Single changes to a minibinder against a Massilia PAAR domain protein

The target was a PAAR domain-containing protein from an unclassified Massilia, and its sequence may represent just one domain.

Target: MLKRYLILLGAQTDAGGTVRTATSFMSYQGLPYALEGDLIDCPACGQQGSIECVPPRLDARYNGKQYALEHDLCVCGCSPPPRLIANQQHNCQVLDDAGSSGDALDAVLAHMQASAGKRDAAPLQLIRASDDQPFRNRHYVLELPGRQIEGVTDADGQTRPLSSEERDTLIAWHVEADPESGV

Starting binder, 64 residues: QEFHMDFEKMSREELREAARVLKILIRSFIRQRIAKGRITDDPEEQRNFRSMTRQYLEVLRRLQ

The two are predicted to dock like this:
Amino acid sequence: MLKRYLILLGAQTDAGGTVRTATSFMSYQGLPYALEGDLIDCPACGQQGSIECVPPRLDARYNGKQYALEHDLCVCGCSPPPRLIANQQHNCQVLDDAGSSGDALDAVLAHMQASAGKRDAAPLQLIRASDDQPFRNRHYVLELPGRQIEGVTDADGQTRPLSSEERDTLIAWHVEADPESGV
Amino acid sequence: QEFHMDFEKMSREELREAARVLKILIRSFIRQRIAKGRITDDPEEQRNFRSMTRQYLEVLRRLQ
């Protein structure tokens, strides 16, 4: 699984630079995500740089500018350009083995659909983060566009088998509160 | 602070961009967390995931 994390305001480069602007309307932990062309102070060369986006990536934009990802370039006076280091681990792009270009979303979706046509349906194991244990024999709801899937997890915490499409279009999920814990 | 996207004043084209970004991030979150066939109930992860999906549904509603 190839993944590239998005970049928040204040992220560093591998030459000690710092992302100083983040011009999107999307934020996490009170900090906005940076876009293509956002500014970086680079102490290694003493120049102000800007973010240049590089593949592989999915096409995610605000106002025509791509969201910055880890390993994107700081175009400044350094040769080679420094690379961005992610400063959060919540939001990323997950990239499959399919190659990627500027139109990467369609290529990734086409690859996933081709793979889904050849893959068996598979369950999800629902895990409680507090103790890393499966939610065994628990009622669950999975939300998809325009519908819901309900069920009860098995003794290993697994849902019913889900198609690739169901797993890929999952919008939200939850497991019913355990009555004995008093959630 | 949870994940947030400010879409109150977005044009329809900006909303289409927002829908695409949110879809990508939600799918990536699911694949990162369930690539091994597992999902956790970590409160911070759950809160941020629900914030992303709630905002995605609202963007879709505005695009109707």
């Amino acid at each position: 699984m190839l993944k590239r994390y998005l970049i928040l305001l204040g992220a560093q480069t591998d030459a000690g630079g710092t992302v100083r602007t983040a011009t999107s309307f999307m934020s996490y932990q009170g900090l906005p995500y940076a876009l293509e062309g956002d500014l970086i102070d680079c102490p290694a060369c003493g120049q102000q740089g800007s973010i240049e986006c590089v593949p592989p990536r999915l096409d995610a934009r605000y106002n025509g500018k791509q969201y910055a990802l880890e390993h994107d370039l700081c175009v400044c006076g350094c040769s080679p350009p420094p690379r961005l280091i992610a400063n959060q681990q919540h939001n990323c792009q997950v990239l499959d083995d399919a190659g990627s270009s500027g139109d990467a979303l369609d290529a990734v979706l086409a690859h996933m659909q081709a793979s889904a046509g050849k893959r068996d349906a598979a369950p999800l194991q629902l895990i409680r983060a507090s103790d890393d244990q499966p939610f065994r024999n628990r009622h669950y709801v999975l939300e998809l566009p325009g519908r819901q899937i309900e069920g009860v997890t098995d003794a290993d915490g697994q849902t019913r088998p889900l198609s690739s499409e169901e797993r890929d279009t999952l919008i939200a999920w939850h497991v019913e509160a355990d009555p004995e814990s008093g959630v | 602070q949870e994940f947030h996207m400010d879409f109150e004043k977005m044009s329809r084209e900006e909303l289409r961009e927002a829908a695409r970004v949110l879809k990508i991030l939600i799918r990536s979150f699911i694949r990162q967390r369930i690539a091994k066939g597992r999902i956790t109930d970590d409160p911070e992860e759950q809160r941020n995931f629900r914030s992303m999906t709630r905002q995605y549904l609202e963007v879709l509603r505005r695009l109707q």

The site spanned several strands and loops of the target. In the starting model, the binder's short strand paired with target Phe25 and Ser27, its first helix ran from target Tyr62 to Val94, and the loop before its second helix followed target Gln125 to Ala129. All structures and binding outcomes here were computed, not measured. Each mutant was compared with the parent sequence, meaning the best design up to that point.

The first mutant changed phenylalanine 49 to histidine in the binder's second helix, where the ring had rested on target Ile171. Predicted binding stayed put. Histidine kept that contact and added target Trp173, suggesting that a smaller, more polar ring could serve here.

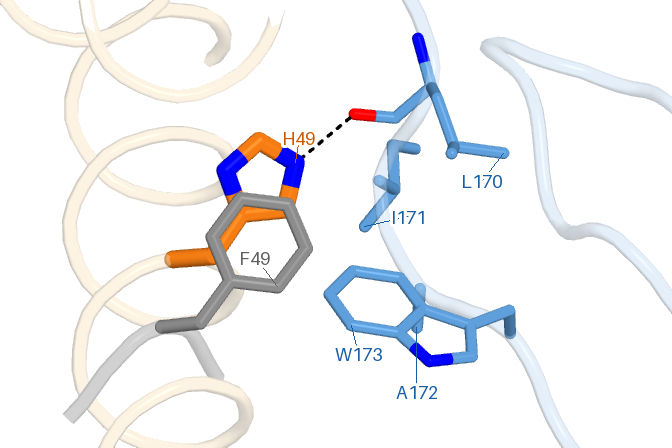
Phenylalanine 49 to histidine near target Ile171 and Trp173, with the old side chain gray, the new one orange and target residues blue. These views use one predicted model apiece and draw its polar contacts as dashes; the text follows the consensus of the predictions, so the two can differ.

Aspartate 41 to threonine altered a binder loop residue that hydrogen bonded to the backbone of target Ile127 and Ala129 and touched Phe135. Carrying it, the binder was expected to attach with about equal firmness. The pose shifted and threonine found no lasting partner, while binder Gln32 and Glu44 gained hydrogen bonds to target Lys3 and Gln29, possibly offsetting the loss.

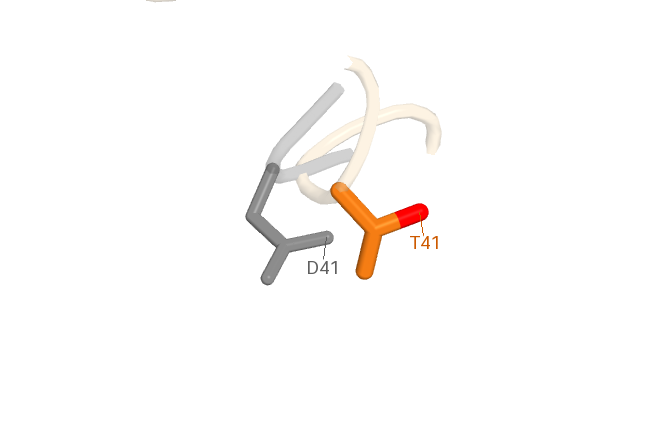
Aspartate 41 to threonine, with the old binder overlaid on the new pose and no target residue near enough to draw.

Asparagine 48 to histidine replaced a second-helix residue that only grazed target Tyr28 and His90. Modelled binding improved, and this mutant became the parent sequence. Histidine settled against both rings and hydrogen bonded to target Asn91 and the backbone of His90, while binder Glu2 gained a backbone bond to target Gln29. Imidazole offers both a flat face and polar nitrogens, which probably suited this aromatic, polar patch.

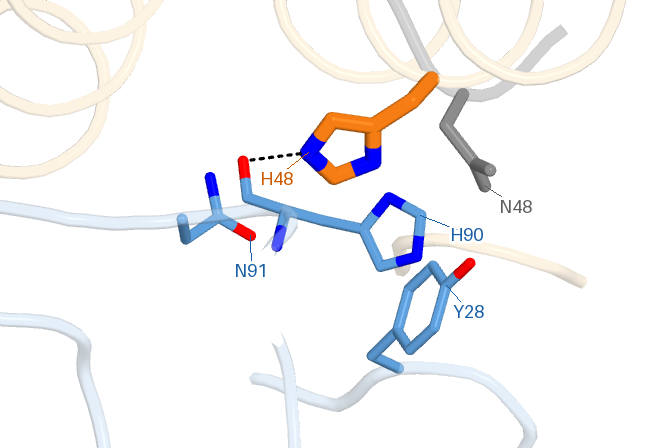
Asparagine 48 to histidine beside target Tyr28, His90 and Asn91.

Nearby, glutamine 46 to leucine changed a residue that brushed target Trp173. The binder with leucine roughly matched the parent sequence in predicted binding. Leucine also made only glancing contact, so its hydrophobic surface apparently had little to bury against.

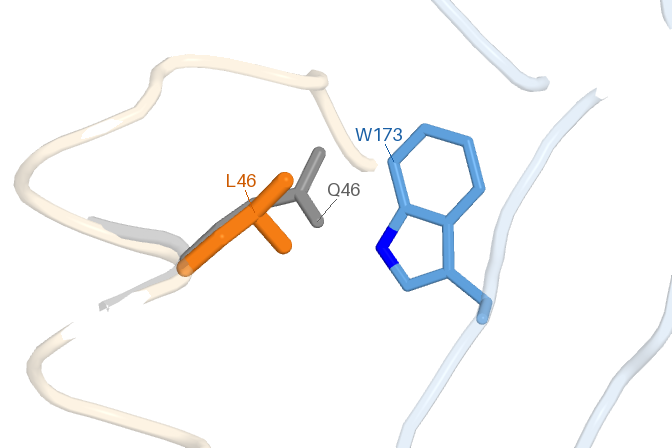
Glutamine 46 to leucine near target Trp173.

In the binder loop, arginine 38 to leucine removed a salt bridge to target Asp132, a hydrogen bond to Gln125 and packing against Gln125 and Ile127. Computed binding stayed about where it was. The binder moved, leucine had no regular contact, and binder Gly37 and Ile39 lost their backbone pairing with the target. New contacts from the first helix, including Ile30 against target Leu105, may have compensated, and the loop pairing looked dispensable.

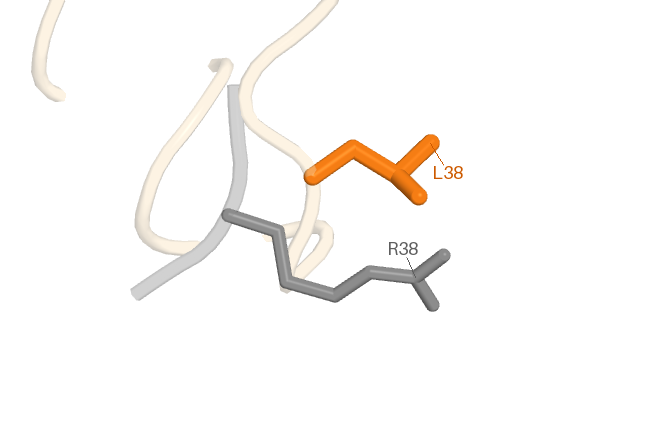
Arginine 38 to leucine, with the old binder overlaid on the new pose and no target residue within drawing range.

Phenylalanine 49 to tyrosine added a hydroxyl to a ring that lay against target Leu170 and Ile171. This mutant was predicted to attach about as firmly as the parent sequence. Tyrosine retained the packing and hydrogen bonded to the backbone of target Leu170. Such a bond can gain little when it merely replaces one to water, and all the rings tried here fared alike.

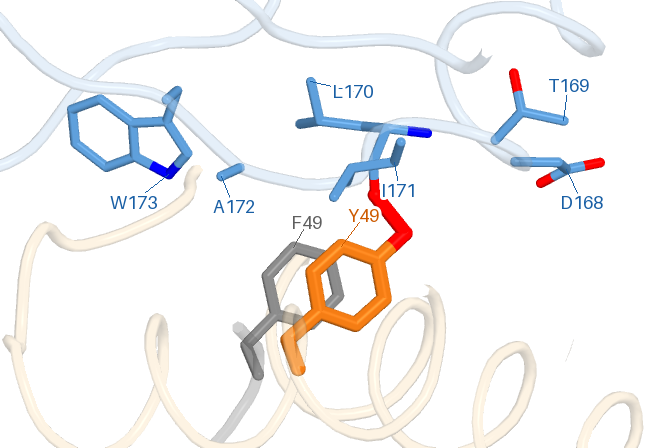
Phenylalanine 49 to tyrosine alongside target Asp168 through Trp173.

Histidine 48 to glutamine exchanged the ring that contacted target Tyr28, His90 and Asn91 for a flexible amide. Predicted binding worsened. Glutamine scarcely reached Tyr28 and His90, the hydrogen bonds disappeared, and binder Glu44 left target His90. With both asparagine and glutamine falling short, polarity alone seemed insufficient, and the ring's shape probably mattered.

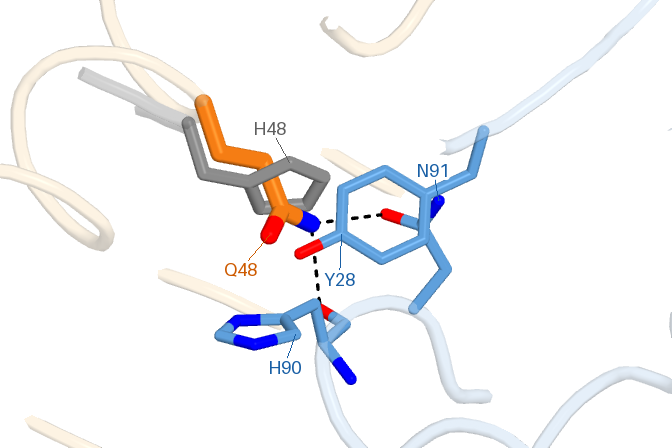
Histidine 48 to glutamine beside target Tyr28, His90 and Asn91.

In the first helix, serine 28 to glutamine enlarged a residue that nestled against target Cys92, Gln93 and Val94 and hydrogen bonded to the backbone of Cys92 and Val94. The binder with glutamine fell far below the parent sequence in modelled binding. Only packing on Val94 remained at this position, and binder His48 also lost its bond to the backbone of target His90. Serine's short hydroxyl likely let the helix sit close to the target strand, where a longer side chain would not fit.

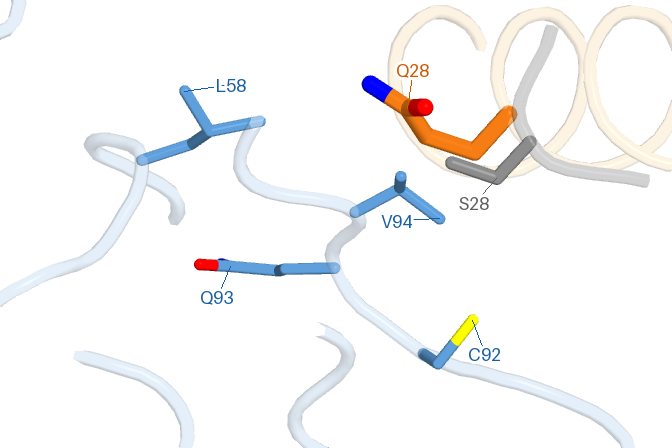
Serine 28 to glutamine near target Leu58, Cys92, Gln93 and Val94.

Leucine 57 to glycine stripped the side chain from a second-helix position with no consistent target contact. Predicted binding was essentially unchanged. Glycine made no such contact either, which fitted a peripheral position, although glycine generally makes helices less stable.

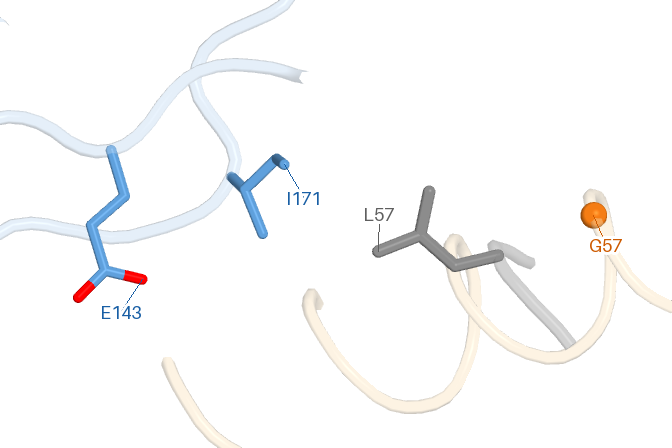
Leucine 57 to glycine near target Glu143 and Ile171.

Arginine 27 to glutamate reversed the charge of a first-helix residue that leaned on target Met112. Carrying it, the binder was predicted to attach more firmly, and this became the parent sequence, with His48 retained. Glutamate lay against target Leu105 instead, while binder Gln32 lost its hydrogen bond to target Tyr5 and binder Glu44 left target His90. No salt bridge appeared at the new residue, and the contacts did not explain the gain. A shorter side chain may simply have fitted better beside the target helix.

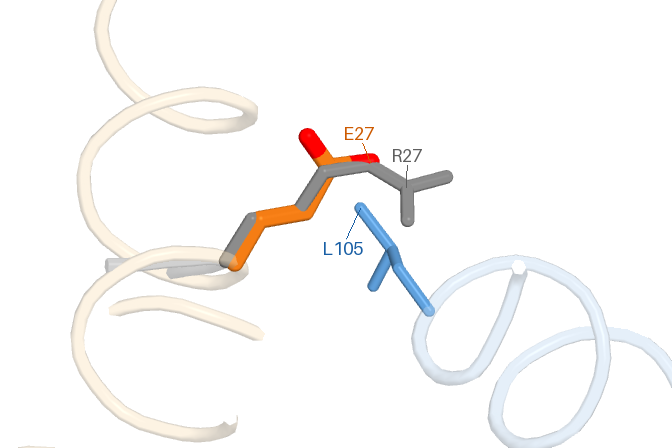
Arginine 27 to glutamate near target Leu105, with the old binder overlaid on the new pose.

Glutamate 14 to glutamine neutralized a residue early in the first helix that packed against and hydrogen bonded to target Tyr62. Computed binding held. Glutamine stayed on the ring and moved its hydrogen bond to target Asn63, so the charge seemed unnecessary.

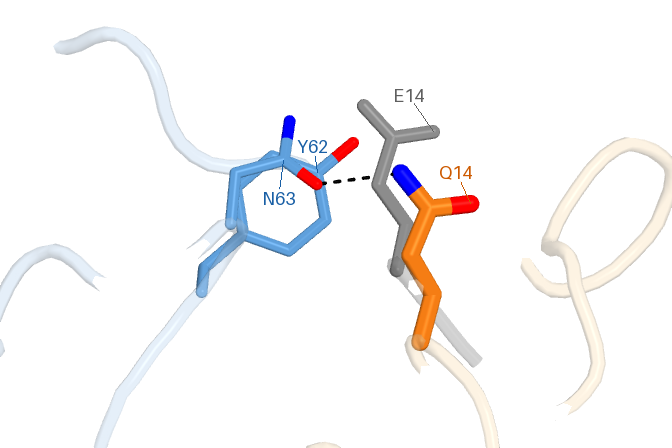
Glutamate 14 to glutamine beside target Tyr62 and Asn63.

Isoleucine 34 to phenylalanine put a ring late in the first helix, at a position that by then had no stable target contact. The mutant was about level with the parent sequence in predicted binding. Phenylalanine likewise found no partner, so the extra bulk presumably went unused.

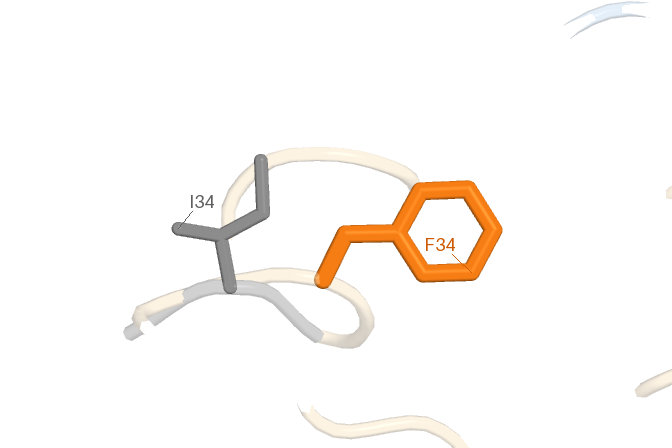
Isoleucine 34 to phenylalanine, with the old binder overlaid on the new pose and no target residue close enough to show.

Isoleucine 30 to glutamate introduced an acid where the first helix touched target Ala104. Modelled binding went down. Glutamate only skimmed target Arg167, Asp168 and Leu170, binder Glu27 lost target Leu105, and binder Ser28 lost its bond to the backbone of target Cys92. A negative charge near Asp168 may have been unfavorable and unsettled the helix at Ser28.

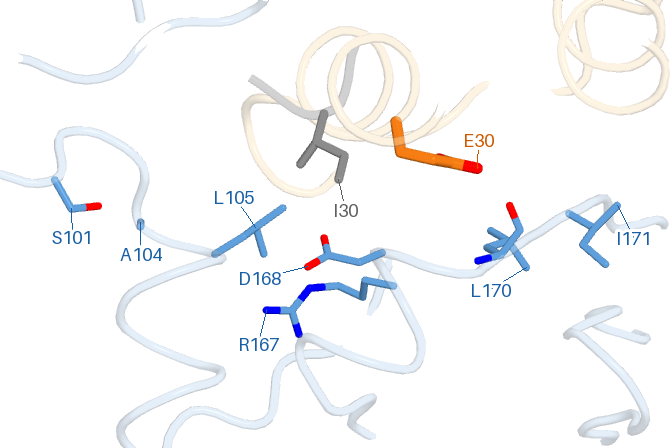
Isoleucine 30 to glutamate among target Ala104, Leu105, Arg167, Asp168 and Leu170.

Glutamine 46 to methionine revisited the second-helix position that lightly touched target Ala172 and Trp173. The binder was expected to attach with much the same firmness. Methionine held no persistent contact, suggesting, as leucine had, that a more hydrophobic side chain offered little here.

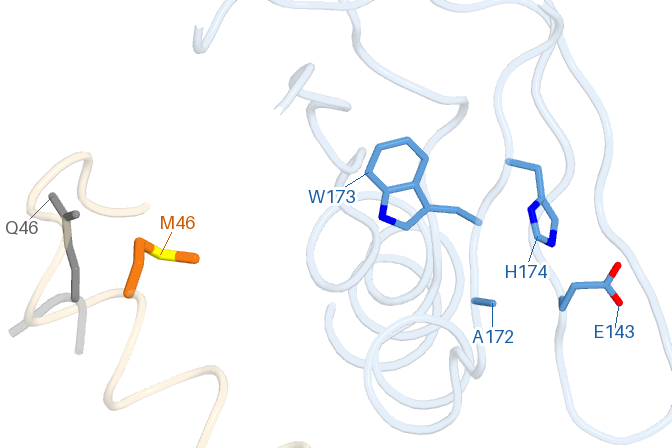
Glutamine 46 to methionine near target Glu143, Ala172, Trp173 and His174.

Isoleucine 30 to lysine placed a base at the position that met target Ala104. Predicted binding held. Lysine hydrogen bonded to the backbone of target Asp168, and the binder's second helix gained packing on target Leu170, Ala172 and Trp173. Binder Glu27 again lost target Leu105, so that loss alone was unlikely to explain the glutamate result. The position seemed to accept a hydrophobic or positive side chain more readily than a negative one.

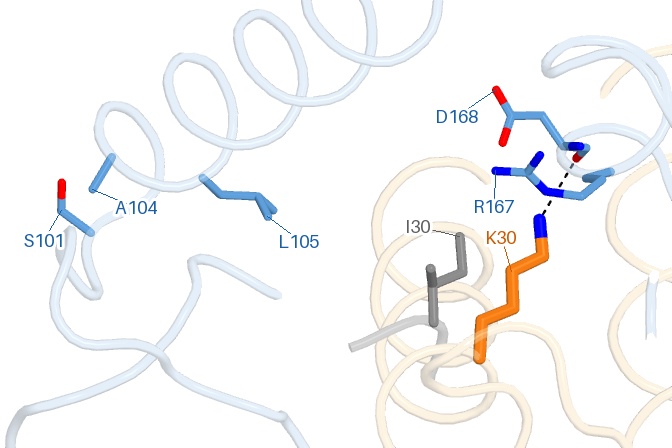
Isoleucine 30 to lysine among target Ser101, Ala104, Leu105, Arg167 and Asp168.

Near the binder's amino terminus, glutamate 2 to glycine changed a residue whose backbone paired with target Gln29. The binder with glycine kept pace with the parent sequence in computed binding. The same hydrogen bond persisted, consistent with a contact that needed no side chain.

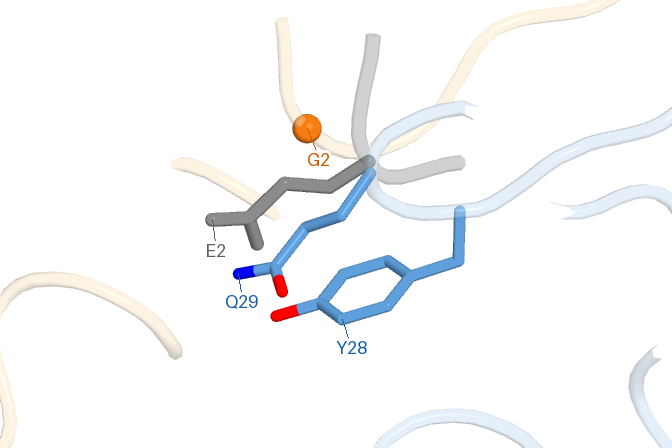
Glutamate 2 to glycine next to target Tyr28 and Gln29.

Arginine 31 to alanine shortened a first-helix residue that touched target Val94 and Ser101 and engaged Asp96 through a salt bridge and a hydrogen bond to its backbone. Predicted binding stayed put. Alanine kept only the Val94 contact, so the salt bridge, perhaps weakened by exposure to water, appeared to add little.

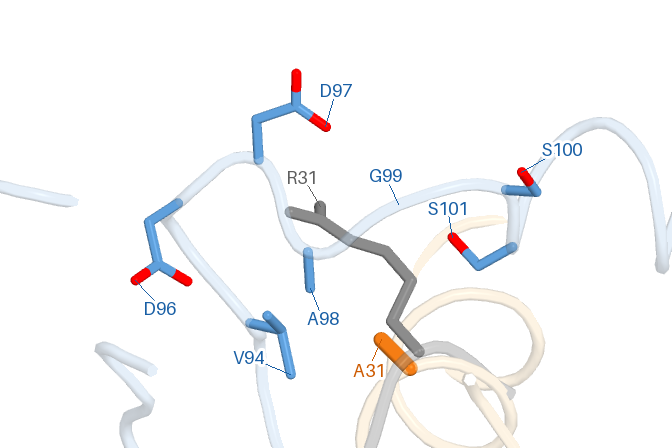
Arginine 31 to alanine near target Val94 and Asp96 through Ser101.

The best design overall carried asparagine 48 to histidine and arginine 27 to glutamate. Its predicted binding was far better than that of the start, and its interface was modelled with confidence.

Final binder: QEFHMDFEKMSREELREAARVLKILIESFIRQRIAKGRITDDPEEQRHFRSMTRQYLEVLRRLQ

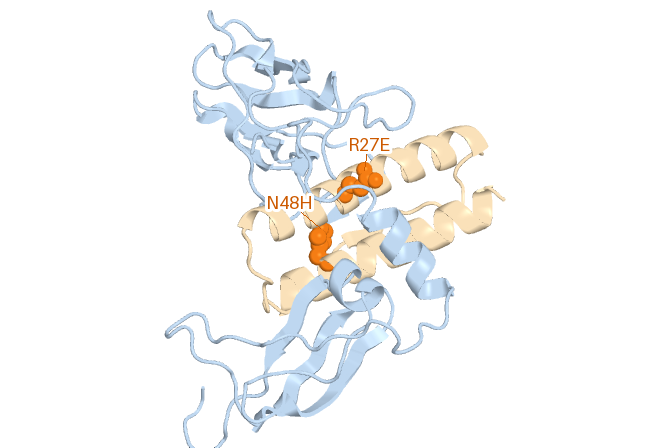
The final complex, with the target pale blue, the binder pale orange and the side chains that differ from the start as orange spheres.

The predictions favored a small hydroxyl side chain at binder position 28, bonded to the backbone of target Cys92 and Val94, and a histidine at 48, set against target Tyr28 and His90 and bonded to Asn91. They also preferred glutamate to arginine at 27, beside target Leu105, for reasons that remained unclear. In the final model these positions were supported by the binder's strand pairing with target Phe25 and Ser27, and by hydrophobic binder residues Phe3, Met5, Val21, Ile24 and Leu25 covering the surface around target Met26 and Ala60. That pairing and those residues were never varied, so their importance was inferred from structure alone.

The changes the predictions disfavored were a longer side chain like glutamine at binder position 28, an amide at 48 and an acid at 30, where isoleucine or lysine served. Position 49 accepted each ring tried. The changes at 2, 14, 31, 34, 38, 41, 46 and 57 made little predicted difference, even where a salt bridge was lost. This target appeared to reward a close fit along its stretch from His90 to Val94 more than extra bulk or charge pairs at the edges of the site.